The target was a FeoA-like domain-containing protein from the Terrabacteria group, a member of a family associated with bacterial ferrous iron transport. Its sequence was: MSHAMVVEGARCQSGSAGSSCQPMPLAFLRSGDAAKVVRVRGKGEVHHHLENLGFVEGAAVSVVSEQAGNFIVQVKGANVALDRSVASKIIVA

The site combined a stretch of strands and their connecting loops with adjoining helical segments. It was engaged by the second and third helices of an 86-residue minibinder, which began with the sequence: PSMEEIANEAKEPKARRLLLLYVRALKVQREQDKAKGLSMKQAIKDLKNAEKAIAFQLSLVPGEKEAKKIMKKISKQYLKEVKALQ

Predicted starting complex, target first:
Amino acid sequence: MSHAMVVEGARCQSGSAGSSCQPMPLAFLRSGDAAKVVRVRGKGEVHHHLENLGFVEGAAVSVVSEQAGNFIVQVKGANVALDRSVASKIIVA
Amino acid sequence: PSMEEIANEAKEPKARRLLLLYVRALKVQREQDKAKGLSMKQAIKDLKNAEKAIAFQLSLVPGEKEAKKIMKKISKQYLKEVKALQ
């Protein structure tokens, strides 16, 4: 019990929130992949809309479906559809 | 008409692709909602969230005005289909 906090880093290494701790665009993930948001890129309005959809630093995201660069991702328990260009603005690890 | 047929009414290719993505997202949401028990209240809530995401992206492409009208047609068809499954 007392060592659960130490295991937190091992989950990042073992890829429980994704297969890598290195930041990458969400658009590089495949169906079934999971990661956490590092930051959102883009102009202020795009940035604000993505944050309002739940893409904030530390938020858990998972890819429900990826097809031809179009994504359906789960964030904060809701499915969000993103095309490739928008998905590329969300940096995850 | 199917949600896909409605999405294909869009003349702008980029908007049409986004509307087809919206249709796919709604189908995924419907399947997840079936597993939990369908309700019109939940379907309306899920629809509003999905519209928010796709409307923002439609504002980034040509033909936003037409595409948002078509998005609303798709939304009405979705609710009709959910009601029929209850």
């Amino acid at each position: 019990m007392s060592h659960a906090m130490v295991v937190e880093g091992a989950r990042c290494q073992s890829g429980s929130a994704g297969s890598s701790c290195q930041p990458m665009p969400l658009a590089f993930l495949r169906s079934g992949d999971a990661a956490k948001v590092v930051r959102v890129r883009g102009k202020g309005e795009v940035h604000h809309h993505l944050e309002n959809l739940g893409f904030v630093e530390g938020a858990a995201v998972s890819v429900v479906s990826e097809q031809a660069g179009n994504f359906i991702v789960q964030v904060k328990g809701a499915n969000v559809a993103l095309d490739r260009s928008v998905a590329s603005k969300i940096i995850v690890a | 008409p199917s949600m896909e047929e409605i999405a294909n009414e869009a003349k702008e290719p980029k908007a049409r692709r986004l509307l087809l993505l919206y249709v796919r997202a709604l189908k995924v949401q419907r399947e997840q909602d079936k597993a939990k028990g369908l309700s019109m209240k939940q379907a309306i809530k899920d629809l509003k969230n999905a519209e928010k995401a796709i409307a923002f992206q439609l504002s980034l492409v040509p033909g936003e005005k037409e595409a948002k009208k078509i998005m609303k047609k798709i939304s009405k068809q979705y609710l009709k289909e959910v009601k029929a499954l209850q």

Every structure and binding outcome described here was computed, and none was measured. Each mutant was made from, and compared with, the best design so far, termed the baseline.

The F56H mutant showed far poorer predicted binding. F56, in the binder's third helix, had rested against V46, H49 and L50 of a target helix. With histidine, the binder could not be placed reliably, so the new contacts were unknown. A smaller, more polar ring was probably a poor match for this largely hydrophobic patch.

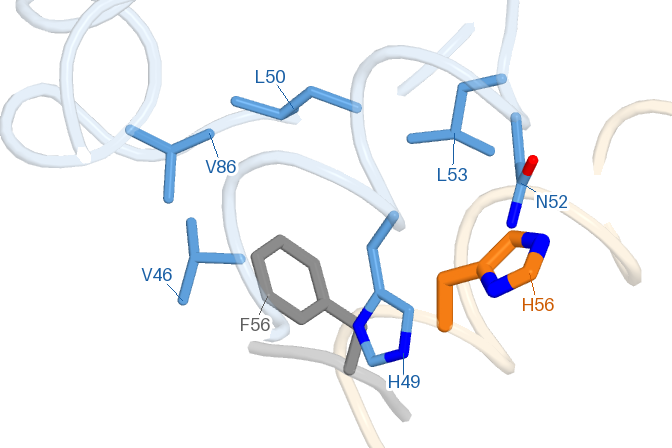
The F56H swap is shown near target V46, H49 and L50, with the old side chain gray, the new one orange and target residues blue. In every panel, a dashed line is a polar contact in that particular model; a bond that most other predictions lack is treated as absent in the text.

The binder was next modified through N49Q, and its predicted affinity rose. The asparagine, in the third helix, had only grazed target A78, whereas glutamine packed against it and hydrogen-bonded to the backbone of target L53. The extra methylene apparently brought the amide within reach. Binder A53 also gained contact with target V80, while binder V28 left target I72. This mutant became the baseline.

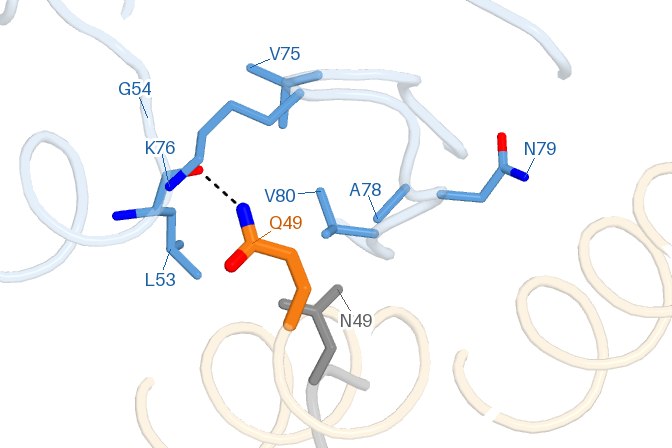
The N49Q swap is shown with target L53, A78 and V80.

In the A25D mutant, modelled binding was about as strong as in the baseline. Aspartate at this second-helix position lay against target I72 and A81, as alanine had, and found no polar partner. Binder V28 regained target I72, but binder Q29 lost its hydrogen bond to the backbone of target N79, and binder A53 left target V80. The swap was not kept.

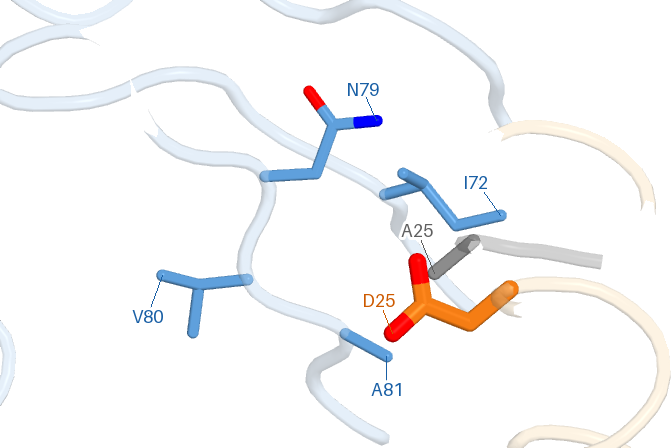
The A25D swap is shown with target I72 and A81.

The Q32L mutant showed much poorer computed binding. Q32, in the second helix, had hydrogen-bonded to target Q74 and N79, which leucine scarcely touched. Although binder L21 gained contact with target I72, the result suggested that these target amides needed a polar partner.

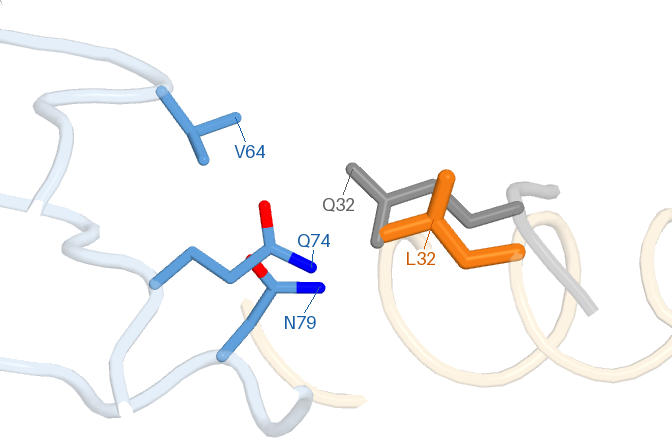
The Q32L swap is shown with target V64, Q74 and N79.

When Q57Y was introduced into the third helix, predicted affinity held steady. Tyrosine preserved the glutamine's packing on target L82 and V86 and its hydrogen bond to the backbone of target D83. It gave up the bond to the backbone of target A81 but engaged the D83 side chain. These changes, with shifts elsewhere, may have cancelled out, and glutamine was retained.

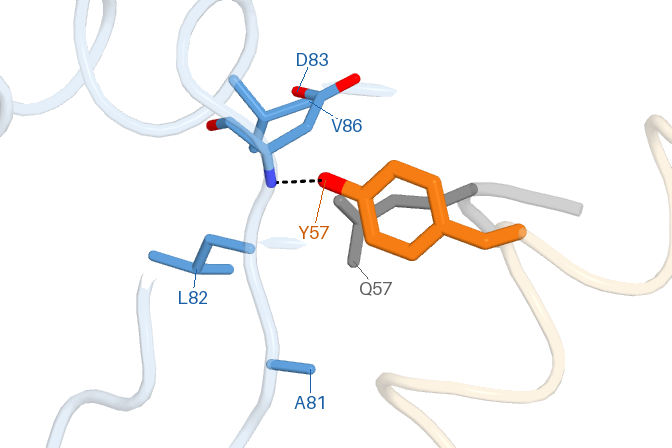
The Q57Y swap is shown with target A81, L82, D83 and V86.

The Q32H mutant was expected to bind about as strongly as the baseline. Histidine kept the hydrogen bond to target N79 and lost that to target Q74. Set beside the leucine result, this implied that a polar side chain reaching N79 could sustain the position. The baseline was unchanged.

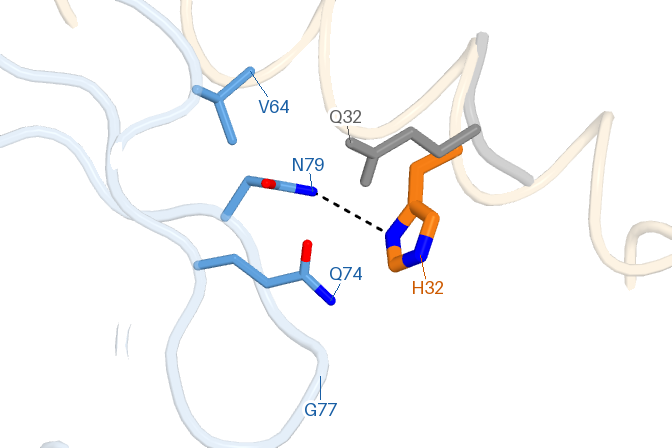
The Q32H swap is shown with target Q74 and N79.

The A50Y mutant showed poorer predicted binding. Alanine, in the third helix, had merely brushed target N79 and V80; tyrosine packed against these and A81 and hydrogen-bonded to N79. However, binder Q29 and Q49 lost their bonds to the target backbone, and binder A53 lost target V80. The bulky ring seemed to make its contacts at its neighbours' expense.

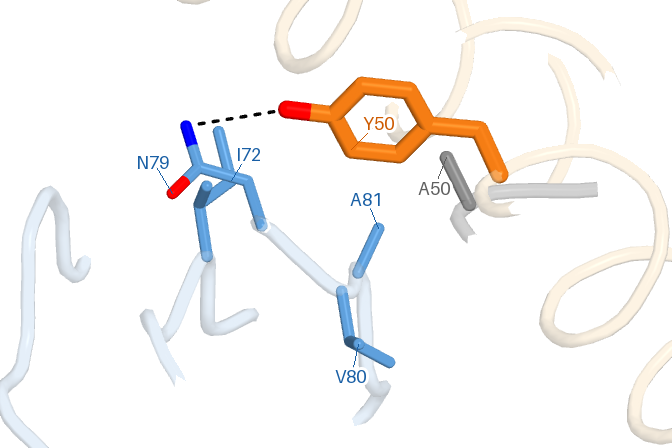
The A50Y swap is shown with target N79, V80 and A81.

The binder was then altered through Q49D, and its modelled affinity fell. Aspartate still lay against target A78 but made no hydrogen bond to the backbone of target L53. It is shorter than glutamine and lacks an amide donor, either of which could have explained the loss.

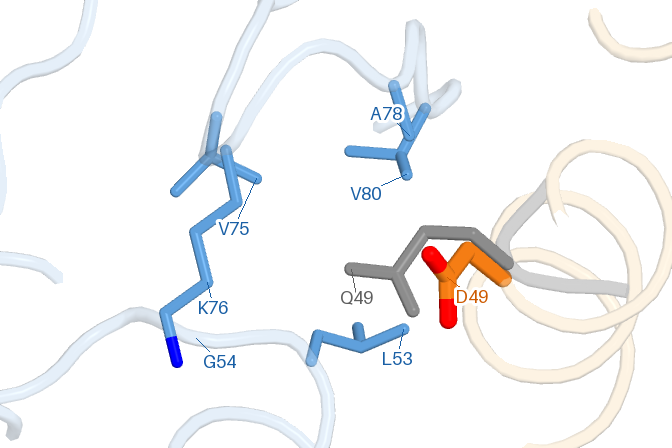
The Q49D swap is shown with target L53 and A78.

In the I54R mutant, predicted binding was far weaker than in the baseline. I54, in the third helix, had made only marginal contact with target A81, and the mutant yielded no dependable bound arrangement. The contacts therefore did not explain the result, although a long, charged side chain might have disturbed the binder's own packing.

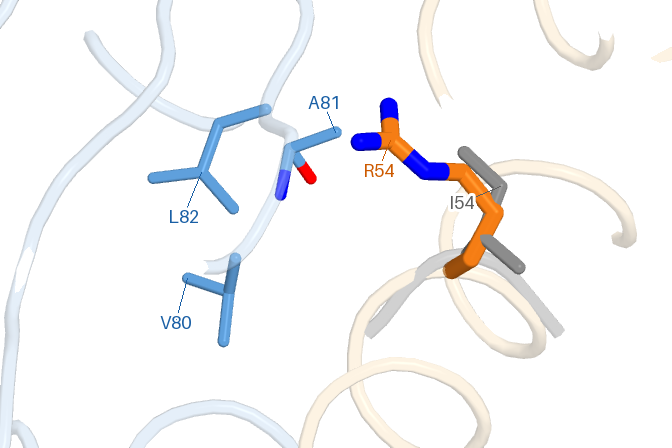
The I54R mutant is laid onto the earlier design's pose beside target V80, A81 and L82.

The Q32E mutant showed better computed binding. Glutamate hydrogen-bonded to target Q74 and N79, as glutamine had, and binder V28 gained contact with N79. Since reach and partners were preserved, the benefit plausibly came from the carboxylate being a stronger acceptor for the target's amides. The baseline now carried N49Q+Q32E.

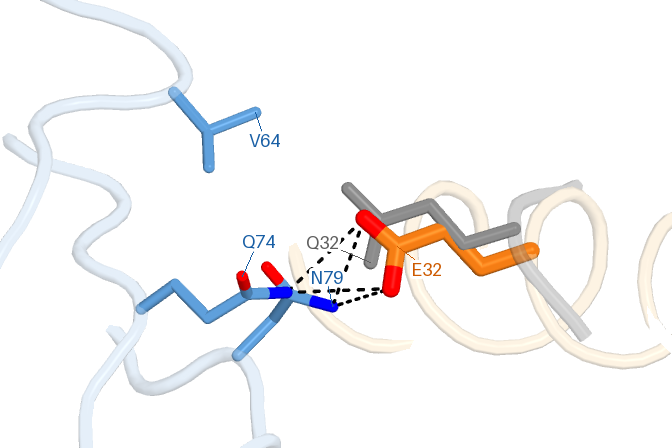
The Q32E swap is shown with target V64, Q74 and N79.

With Y22L in the second helix, the binder's predicted affinity fell. Tyrosine and leucine alike only skimmed target A81, and binder V28 lost its contact with target N79. Such small differences offered no clear explanation.

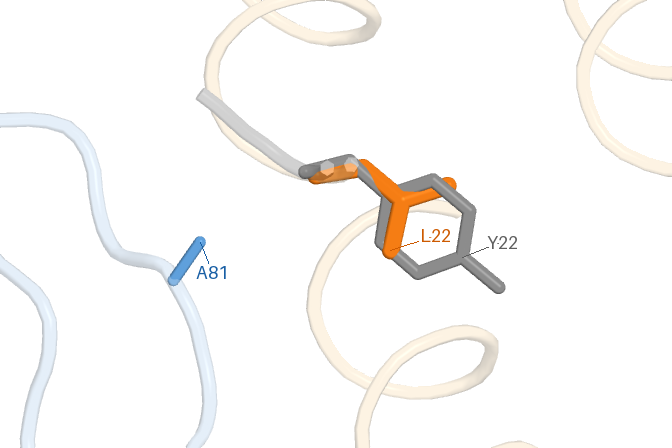
The Y22L swap is shown with target A81.

In the V28F mutant, modelled binding roughly matched that of the baseline. Valine, in the second helix, had packed against target V64 and N79; phenylalanine kept V64 and exchanged N79 for S65 and I72. This strand surface appeared to accommodate a larger hydrophobic group without rewarding it, and valine stayed.

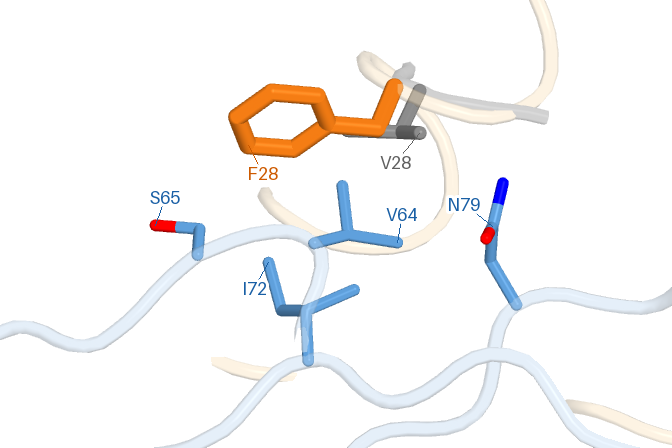
The V28F swap is shown with target V64, S65, I72 and N79.

The L21N mutant showed improved predicted binding. Asparagine at this second-helix position retained the leucine's packing on target N70 and A81 and added a hydrogen bond to the backbone of target F71. One turn away, binder R17 now bonded to the backbone of target A68 and both bonded to and packed against target N70, although binder V28 left target N79. A small amide probably suited the available strand backbone, to which a leucine side chain cannot hydrogen-bond. The swap joined the baseline.

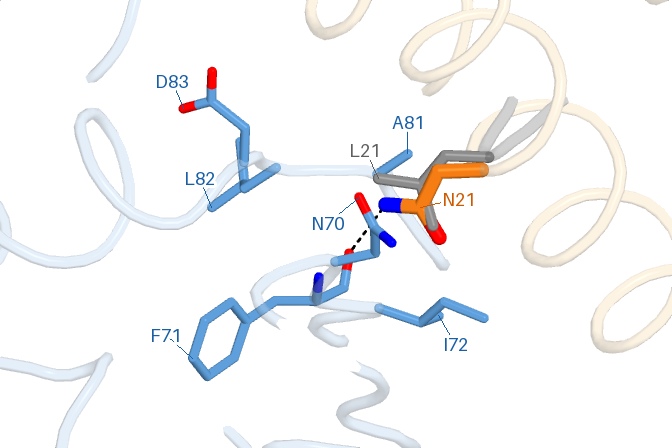
The L21N swap is shown with target N70, F71 and A81.

When the binder was modified through K14H, its computed affinity held steady. Lysine had made no persistent contact with the target, and histidine only grazed target D83, while binder R17 ceased to pack against target N70. The position seemed peripheral, and the swap was not carried forward.

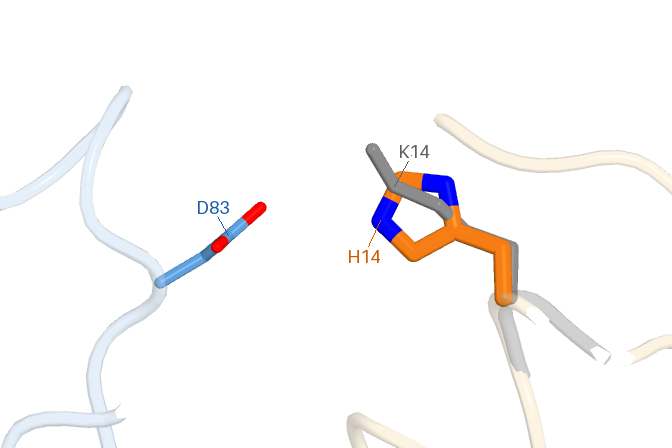
The K14H swap is shown with target D83.

The K52M mutant was predicted to bind about as tightly as the baseline. Lysine, in the third helix, had lain against target L53; methionine did likewise and also reached target N52. The aliphatic part of lysine presumably already supplied the useful packing, and lysine was retained.

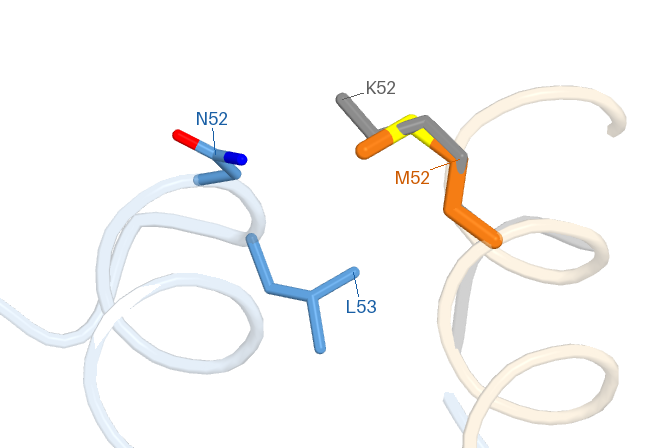
The K52M swap is shown with target N52 and L53.

The R24I mutant showed poorer modelled binding. From the second helix, arginine had hydrogen-bonded to target S65, Q67 and the backbone of N70, and packed against Q67 and I72. Isoleucine kept only the I72 contact. Binder R17 also lost target N70, and binder N21 its bond to target F71. New packing by binder V28 on target I72 and N79 apparently could not replace this polar network.

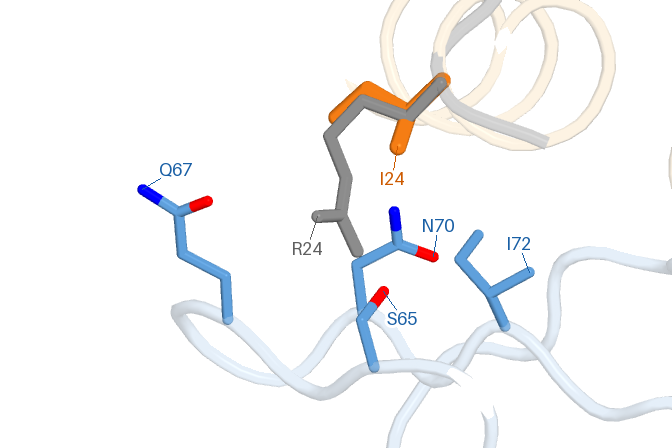
The R24I swap is shown with target S65, Q67, N70 and I72.

With L18I in the second helix, predicted affinity fell sharply. Leucine had packed against target D83, whereas isoleucine made no lasting target contact. Binder N21 gained a hydrogen bond to target N70 but lost target F71 and A81, and binder R17 no longer packed on N70. Because the two side chains are isomers, shape was the likely cause, with branching next to the backbone perhaps shifting how the helix sat.

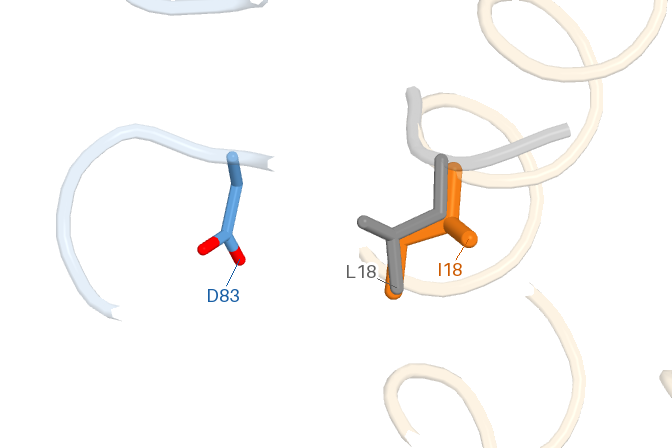
The L18I swap is shown with target D83.

The best design thus carried L21N+Q32E+N49Q. It was predicted to bind far better than the starting design, with a confidently modelled interface, and had the sequence: PSMEEIANEAKEPKARRLLLNYVRALKVQREEDKAKGLSMKQAIKDLKQAEKAIAFQLSLVPGEKEAKKIMKKISKQYLKEVKALQ

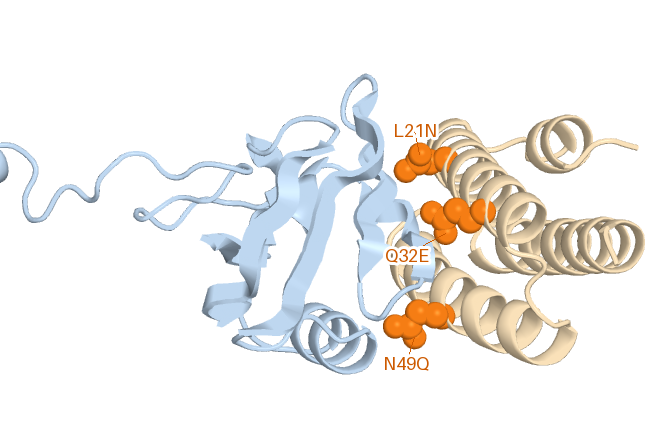
The final complex is shown with the target pale blue, the binder pale orange and the side chains changed by L21N+Q32E+N49Q as orange spheres.

Taken together, the predictions favored a binder that met the target's helical patch with a hydrophobic group and its strands with well-placed hydrogen bonds. On the binder's third helix, this meant phenylalanine at 56 against target V46, H49, L50 and V86, an amide at 49 long enough to reach the backbone of target L53, and glutamine or tyrosine at 57 beside target D83. On its second helix, it meant leucine at 18, asparagine at 21 for the backbone of target F71, arginine at 24 for target S65, Q67 and N70, and a polar residue at 32, preferably glutamate, for target Q74 and N79.

Binder positions 14, 25, 28 and 52 tolerated the swaps tried without predicted gain. The predictions disfavored aliphatic replacements at 24 and 32, histidine at 56, a shorter side chain at 49, a bulky ring at 50 and isoleucine at 18. They also favored retaining binder Y22 and I54, even though these residues hardly met the target.